# Shaping a nanobody against a putative NUDIX hydrolase

The target is a putative NUDIX hydrolase: MSVKNFVRVIIQNEKGELLVIFEKKWNCWVFPGGKIEPNEAPLEAAKREAFEETNLVIEDLEIVAEKVFSGKNQSCIGYLVKVNRYSGEVKNKELEKIADIKFKQIDYEFAVNRLFYAIEF

The starting binder is a 126-residue nanobody: EVQLQASGGGLVQAGGSLRLSCAASGRTDSINAYAWFRQAPGKEREFVTAIDVSSGKTSYTDSVKGRFTISRDNAKNTVYLEMNSLKPEDTAVYYCATLVFHDFDDDDDFTLEDYWGQGTQVTVSS

A model of the two together, with the target as the first chain:
């Protein structure tokens, strides 16, 4: 199966703002995350992607939603991961793929329903 | 490509009811979710409700819970929004949207795209 499952992570600061990245490929804001590698659990992928994209070390993780996505010939599972603790300073570690990273005030209920969509500002 | 046609808006008095419809056409077999959003004058577009196609799970923003109900007719690729106990603060243009999953033949790449309808006006008078 060529299509991999994926994760998206909710990283919230003390002000209640959520971390978002601007992906050049999709030309839109999304939550940090990406494809799950072979033999990798969803929470392992969440930790790897957060560090690779934003330099943050995330801990105390909880899968809060999952959804099966179906295309014309393939399907995959998207996982939404809530991050209860993180450390480090935000840095853009994938300059070729990510144009910007910032914390934005986004309502949690809205975020849960939008985490599988591109985020519009 | 997916095309969405929203209808059913209108003027209603507070406490009244309306039913919105959203019909999807085109490549509907890749639709993974339907949602309703709304935008009041001078405000940002906000999420109202969604229904997941595969699981049938629904979600609602807090301000409409217990008053609004989303439903889907699988045979017609149509979703509905039943709105009851309407309040003046529900006045907005209501947009339906779809989440479409596009996989690619060549590898493990994919996209998630939103398609949006033109909106239908709901006005609730006090």
């Amino acid at each position: 199966m060529s299509v991999k499952n994926f994760v998206r992570v909710i990283i919230q600061n003390e002000k209640g703002e959520l971390l978002v990245i601007f992906e050049k490929k999709w030309n839109c804001w999304v939550f940090p995350g990406g494809k799950i590698e072979p033999n990798e659990a969803p929470l392992e992928a969440a930790k790897r992607e957060a560090f690779e994209e934003t330099n943050l070390v995330i801990e105390d993780l909880e899968i809060v939603a999952e959804k099966v996505f179906s295309g014309k010939n393939q399907s995959c599972i998207g996982y939404l991961v809530k991050v209860n603790r993180y450390s480090g300073e935000v840095k853009n570690k994938e300059l070729e793929k990510i144009a910007d990273i910032k914390f934005k005030q986004i309502d949690y209920e809205f975020a849960v329903n939008r985490l599988f969509y591109a985020i519009e500002f | 490509e997916v095309q969405l046609q929203a209808s059913g808006g209108g003027l209603v008095q507070a406490g009244g009811s309306l039913r919105l419809s959203c019909a999807a056409s085109g490549r509907t077999d890749s639709i993974n979710a339907y949602a309703w959003f709304r935008q009041a004058p001078g405000k940002e577009r906000e999420f109202v409700t969604a229904i997941d196609v595969s699981s049938g799970k629904t979600s609602y923003t807090d301000s409409v819970k217990g008053r609004f109900t989303i439903s889907r007719d699988n045979a017609k690729n149509t979703v509905y929004l039943e709105m009851n106990s309407l309040k003046p603060e529900d006045t907005a243009v209501y947009y339906c949207a779809t989440l479409v999953f596009h996989d690619f033949d060549d590898d493990d790449d994919f996209t998630l795209e939103d398609y949006w309808g033109q909106g239908t006006q709901v006005t609730v008078s006090s």

Numbering runs sequentially along each chain, with no antibody scheme. The site on the target spans strands, loops and a stretch of helix, mixing aromatic residues such as F6, W26, F69 and Y117 with lysines such as K25, K35 and K67.

Every structure and binding outcome here comes from computation rather than experiment. Each design mutates the parent sequence, the best binder up to that point.

## F110W

The starting nanobody has no reliable pose, so we cannot say what its CDR3 residue F110 touches. What happens to predicted affinity with F110W?

It rises, and this design becomes the parent sequence. W110 rests against target V3, F6 and K35 and hydrogen-bonds to the backbone of K4. Tryptophan probably helps by offering a broader ring and an NH donor that phenylalanine lacks.

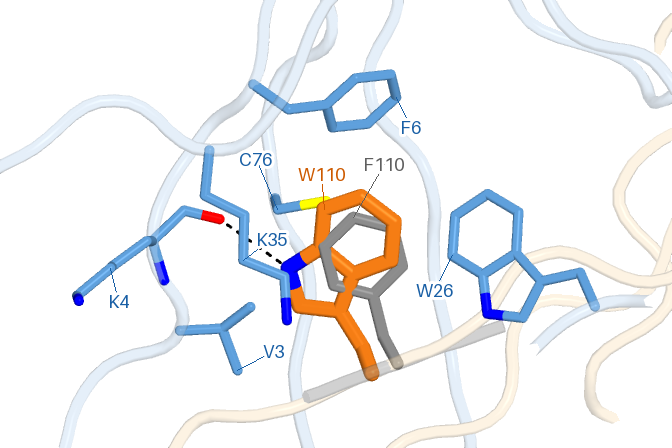
F110W is shown with the old side chain gray, the new one orange, and target V3, K4, F6 and K35 blue. These views use one predicted model apiece and draw its polar contacts as dashes; only those that persist from model to model count as bonds in the text.

## N32A, T111N and D114E

In CDR1, N32 contacts target F69 and hydrogen-bonds to the S70 backbone. In CDR3, T111 meets target W26 and D114 meets target A118. Do N32A, T111N and D114E make a weaker or stronger partner?

Weaker, the prediction says, and the parent sequence stays. No reliable pose remains. Alanine cannot make asparagine's side-chain hydrogen bond, but any of the three mutations could be responsible.

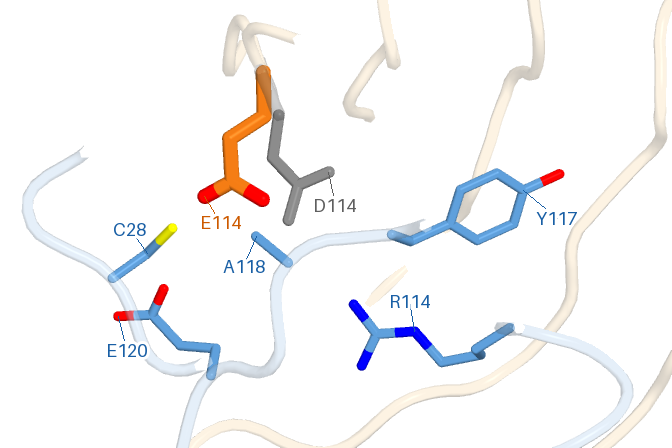
D114E is shown with target C28, R114, Y117, A118 and E120.

## D105E and D114M

In CDR3, D105 has no lasting contact, while D114 lies against target A118. After D105E and D114M, does the nanobody bind more or less avidly?

Far more avidly, as modelled, and both mutations are kept. The pose shifts: M114 settles against target W26, while E105 only grazes target N73. Binder L99 also reaches W26, and framework E44 and R45 engage target K102 and the N27 backbone, although binder F37 and T111 lose contacts. Nonpolar methionine plausibly suits the aromatic W26, but its effect is not isolated.

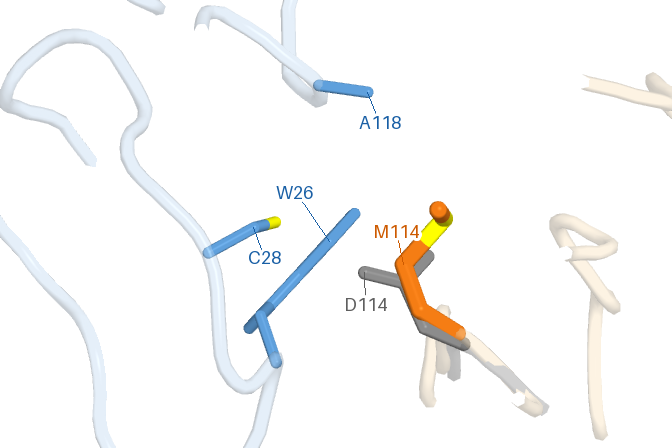
D114M is shown with target W26, C28 and A118, the old binder overlaid on the new pose.

## W110F

Binder W110 now touches target V3, K4, F6, K35 and C76, hydrogen-bonding to K4 and K35. Can the W110F reversion out-bind the parent sequence?

No, it is predicted to fall short, so tryptophan stays. Phenylalanine still reaches target F6, K35 and C76, but both hydrogen bonds vanish and the pose shifts. An aromatic ring alone apparently does only part of the job.

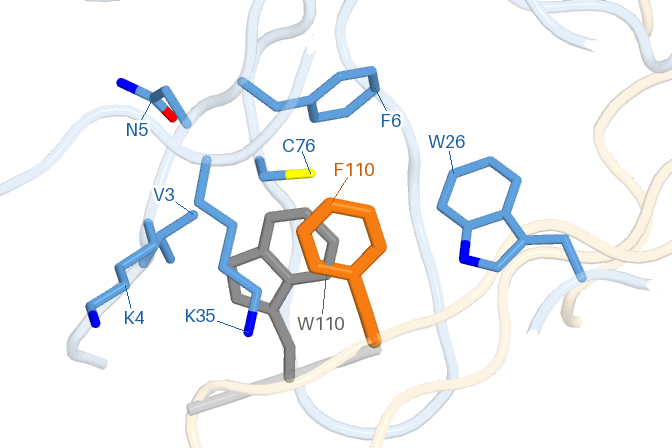
W110F is shown among target V3, K4, F6, K35 and C76.

## A35M, F104D and D107S

A35 in CDR1 makes no consistent contact. In CDR3, F104 skims target N73 and Q74, and the D107 backbone hydrogen-bonds to Q74. How does predicted affinity respond to A35M, F104D and D107S?

It rises, and all three are carried forward. M35 reaches target Y117, while D104 and S107 repeat their predecessors' contacts and binder D103 leaves target K72. Methionine may fill a gap, and removing a little-used phenylalanine may help, but we cannot divide the credit.

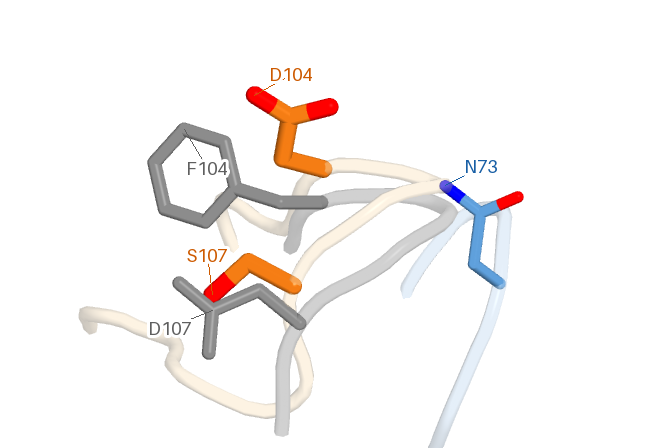
D107S and F104D are shown near target N73.

## D104E and T111S

In CDR3, D104 brushes target N73 and Q74, and T111 brushes target K25. Is the design with D104E and T111S a weaker or stronger partner?

Apparently neither, by computation, so the parent sequence stands. Both contacts remain faint, although framework W116 gains one with target N27. Conservative mutations at such lightly engaged positions seem to matter little.

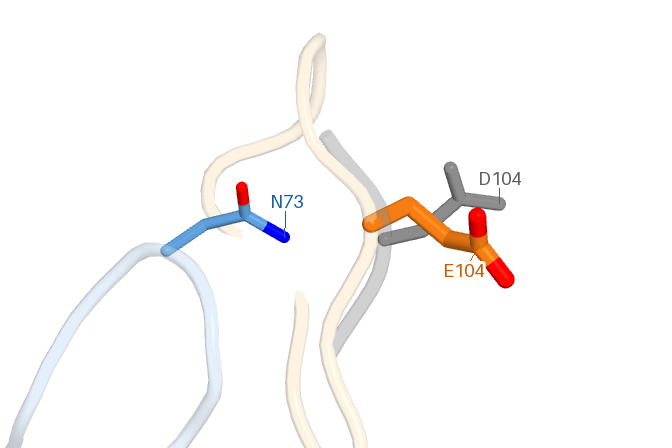
D104E is shown beside target N73.

## S54N, F101W and D108H

F101 in CDR3 nestles among target F69, S70, G71, Q74, S75 and C76. S54 in CDR2 grazes target K67, and D108 in CDR3 grazes target V3, K4 and Q74. After S54N, F101W and D108H, is binding more or less avid?

Less avid, in the model, and the design is dropped. W101 touches target K4, S70, G71 and C76 but loses F69, Q74 and S75, and binder D103 loses its hydrogen bonds to target N73. N54 makes only glancing contacts, and H108 none that persist. The larger ring may fit this loop poorly, though it is not tested alone.

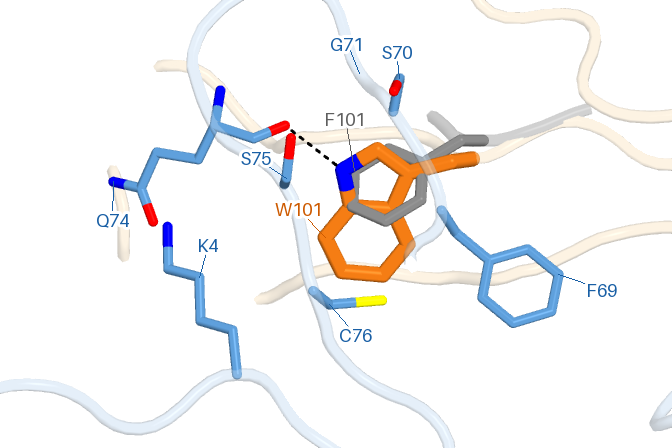
F101W is shown with target K4, F69, S70, G71, Q74 and C76.

## W110F and M114N

Binder W110 holds target K4, F6, K35 and C76, while M114 leans on target W26. Can W110F with M114N out-bind the parent sequence?

No, its predicted binding falls far short. In a shifted pose, the phenylalanine touches target V3, F6 and W26 without the old hydrogen bonds, and N114 merely skims target A118 and E120. Binder L99 also leaves W26. W110F alone costs less in an earlier parent sequence, which suggests that polar asparagine adds to the damage.

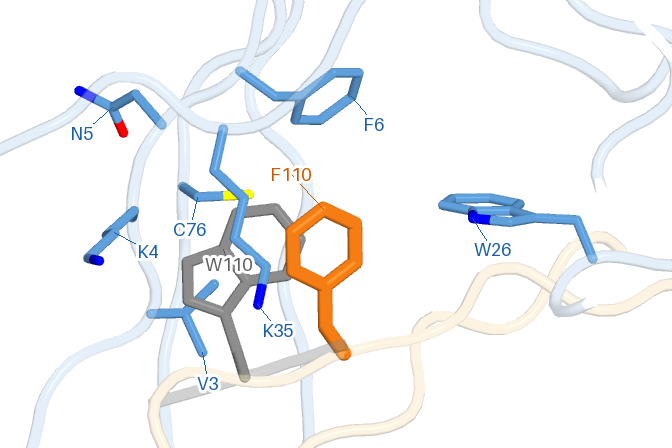
W110F is shown with target V3, K4, F6, W26 and K35.

## D29P, F101Y and L112K

D29 in CDR1 grazes target K72, and binder F101 lies along the target loop between F69 and C76. L112 in CDR3 contacts target F6 and F69, its backbone hydrogen-bonding to W26. Where does predicted affinity go with D29P, F101Y and L112K?

It falls steeply, leaving no reliable pose to explain why. Burying lysine's charge between aromatic rings is a plausible cause, though proline's rigidity or tyrosine's hydroxyl could contribute.

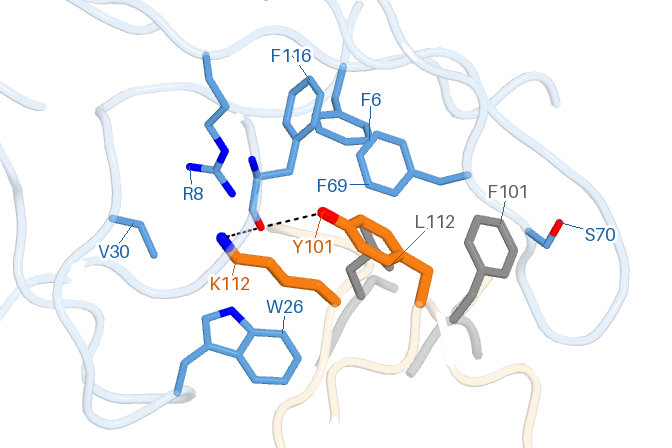
F101Y and L112K are shown with target F6, R8, W26, F69 and S70.

## S30A and D104L

S30 in CDR1 hydrogen-bonds to the backbone of target K72, while binder D104 only brushes target N73 and Q74. Do S30A and D104L give a weaker or stronger partner?

Weaker, as computed, and neither is kept. A30 retains only faint contact with target S70, G71 and K72, while the L104 backbone gains a hydrogen bond to target Q74. Losing the serine hydroxyl may be the cost, as may placing leucine beside a polar loop.

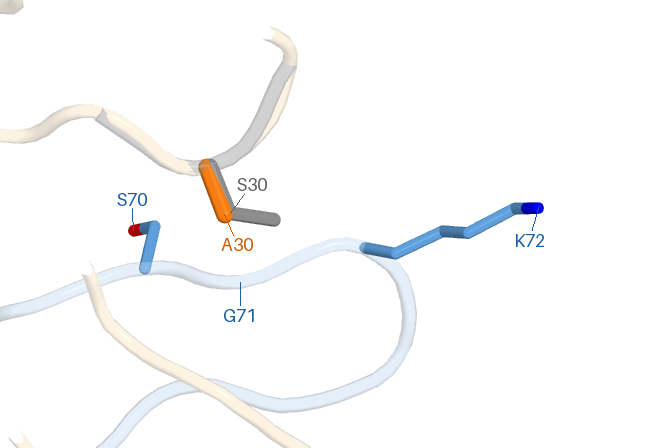
S30A is shown beside target S70, G71 and K72.

## D108H

Binder D108 sits at the fringe of target V3, K4 and Q74. With D108H alone, does the nanobody bind more or less avidly?

Neither: predicted binding looks about unchanged, and the parent sequence stays. H108 contacts target M1 to no evident benefit. This suggests that the earlier loss involving D108H owes more to F101W or S54N.

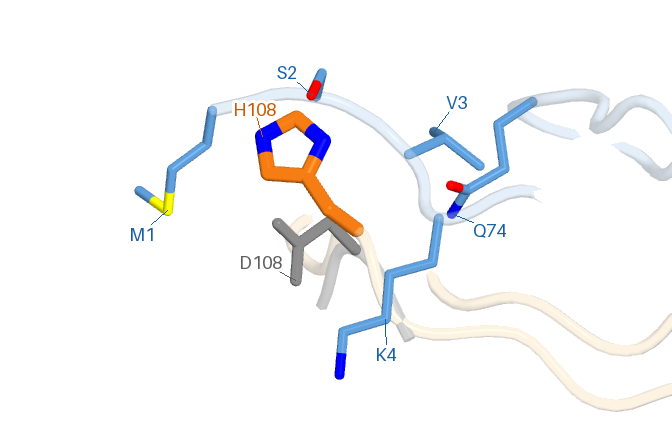
D108H is shown with target M1, S2, V3, K4 and Q74.

## D29Q, A50S and L112K

Binder D29 skims target K72, A50 in CDR2 touches target Y117, and binder L112 bridges target F6 and F69. Can D29Q, A50S and L112K together beat the parent sequence?

No, modelled binding is far weaker. K112 contacts target W26 but lies near the positive charge of target R8. Q29 has no stable contact, and S50 just grazes target R114. The pose shifts, parting binder M35 from target Y117 and binder L99 from target W26. Both designs containing L112K fare very poorly, so charge repulsion is a reasonable suspect.

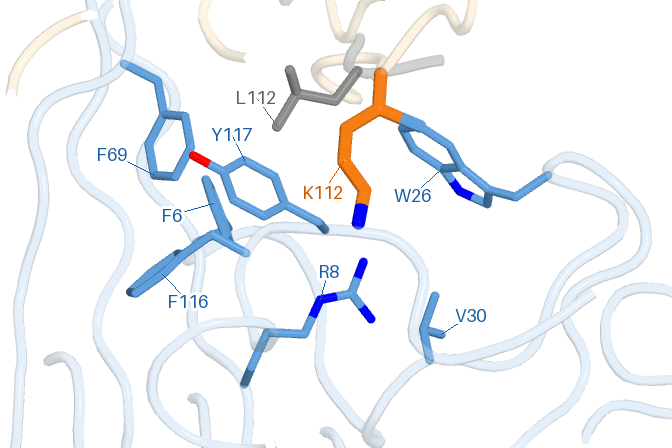
L112K is shown among target F6, R8, W26, F69 and Y117.

## L112G

Binder L112 offers its side chain to target F6 and F69 and its backbone to target W26. How does predicted affinity change when L112G removes that side chain?

It falls sharply. G112 makes no lasting contact, the pose moves, and binder R45, L99 and F101 lose their links to target N27, W26 and Q74, respectively. This single mutation shows that leucine matters, probably both filling space and steadying a loop that glycine loosens.

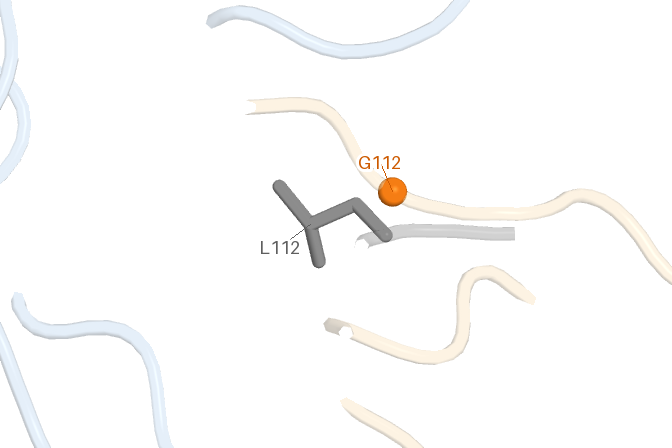
L112G is shown with the old binder overlaid on the new pose.

## S59M and L112V

S59 in CDR2 lightly touches target N113 and R114, while binder L112 rests on target F6 and F69. Is the design with S59M and L112V a weaker or stronger partner?

Weaker, by prediction, so it is set aside. Yet M59 spreads over target F110, N113, R114 and Y117, and V112 keeps leucine's partners. Elsewhere, binder D103, S107 and W110 each lose a hydrogen bond. Shorter, β-branched valine may disturb CDR3, but the local contacts do not explain the loss.

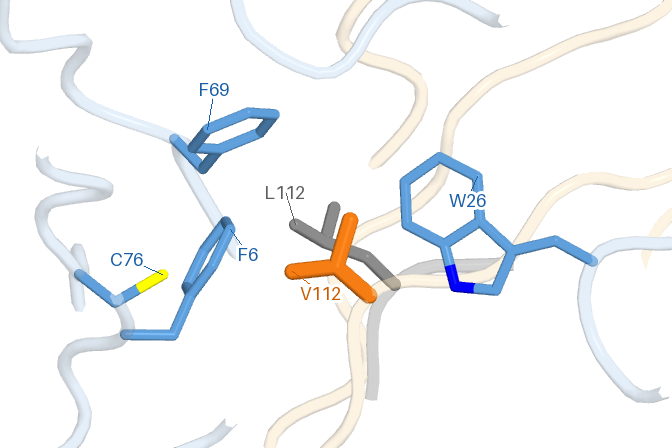
L112V is shown with target F6, W26, F69 and C76.

## D29E, D109L and E113L

In CDR3, D109 and E113 form salt bridges with target K35 and K25, respectively, while binder D29 grazes target K72. After D29E, D109L and E113L, is binding more or less avid?

Much less avid, the model suggests. Both salt bridges disappear: L109 only brushes target Q74, though L113 still lies against target K25. E29 remains peripheral, and binder M35 and D103 each lose a contact. The likeliest lesson is that these lysines favor acidic partners, although the two bridges are not tested separately.

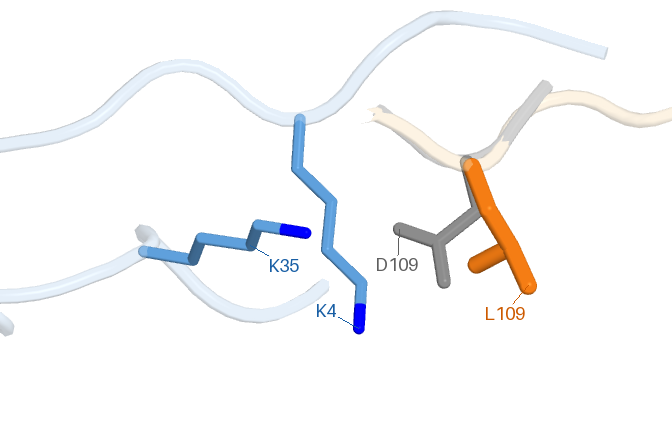
D109L is shown beside target K4 and K35.

## D52L, L99V and W110S

D52 in CDR2 forms a salt bridge with target K67, touches L115 and hydrogen-bonds to Y117. L99 in CDR3 contacts target W26, F69 and Y117, and binder W110 occupies the patch around target F6. Can a design with D52L, L99V and W110S out-bind the parent sequence?

No, it is expected to fall short. L52 scarcely reaches target K67, V99 has no regular contact, and S110 touches only target V3. Binder A33 and M35 also leave target Y117. Lost charge pairing and smaller side chains probably outweigh gains elsewhere, such as a hydrogen bond from binder E44 to target W29.

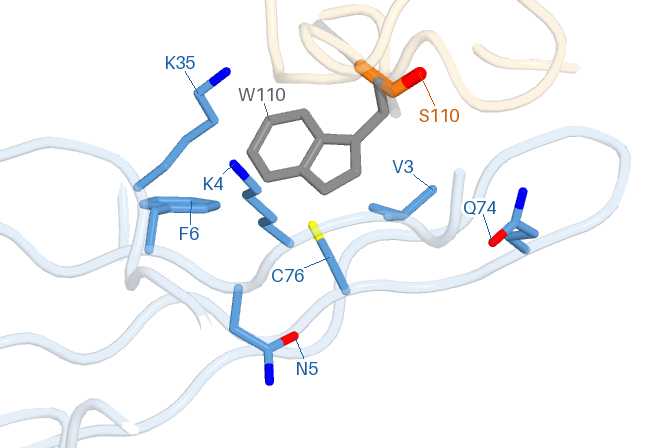
W110S is shown among target V3, K4, F6, K35 and C76.

## D108Q

Binder D108 has only glancing contact with target V3, K4 and Q74. What does D108Q do to predicted affinity?

It holds about steady, and the parent sequence is retained. Q108 rests against target M1 and hydrogen-bonds to its backbone. As with histidine, reaching the target's terminus seems to add little, perhaps because chain ends are often mobile.

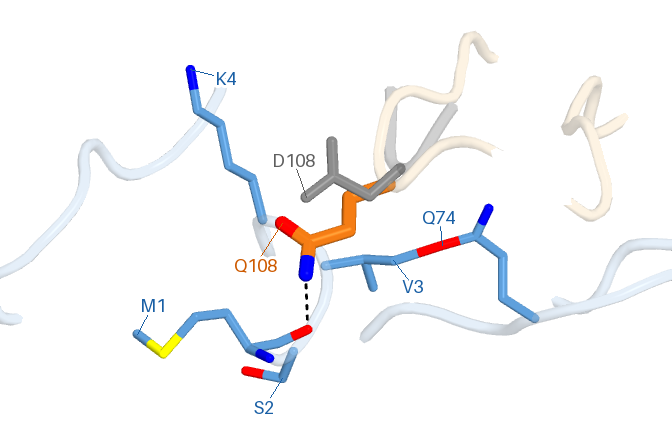
D108Q is shown with target M1, S2, V3, K4 and Q74.

## What this target wants

The best design carries A35M, F104D, D105E, D107S, F110W and D114M. Its interface is confidently modelled, and its predicted binding is far better than the starting nanobody's.

Its sequence is: EVQLQASGGGLVQAGGSLRLSCAASGRTDSINAYMWFRQAPGKEREFVTAIDVSSGKTSYTDSVKGRFTISRDNAKNTVYLEMNSLKPEDTAVYYCATLVFHDDEDSDDWTLEMYWGQGTQVTVSS

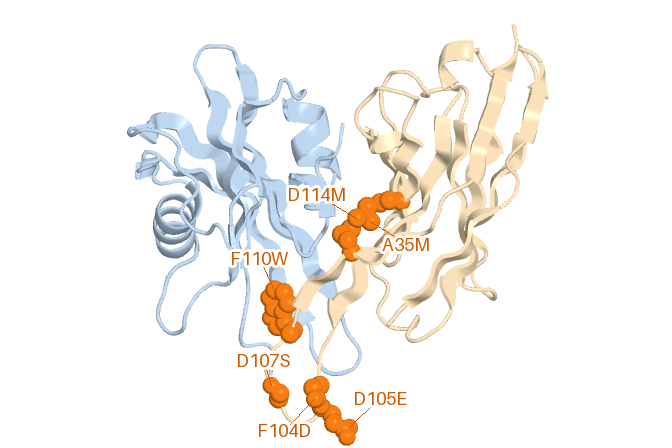
The final complex is shown with the target pale blue, the binder pale orange, and side chains that differ from the start as orange spheres.

The predictions favor a hydrophobic core in CDR3. The clearest evidence supports tryptophan at binder position 110, against target F6 and the K4 backbone, and leucine at 112, against target F6 and F69. Combined mutations also point to phenylalanine at 101 along the target loop, leucine at 99 and methionine at 114 on target W26, and methionine at 35 on target Y117.

Around that core, again judging from combined mutations, they favor acidic residues at binder positions 52, 109 and 113, facing target K67, K35 and K25. They also favor hydrogen-bond donors at 30 and 32 for the backbone of target K72 and S70.

They disfavor shrinking binder W110, shortening L112 or giving it a positive charge, and trading the salt bridges for leucines. Extra contacts at the fringe, as at binder position 108, bring no clear predicted gain.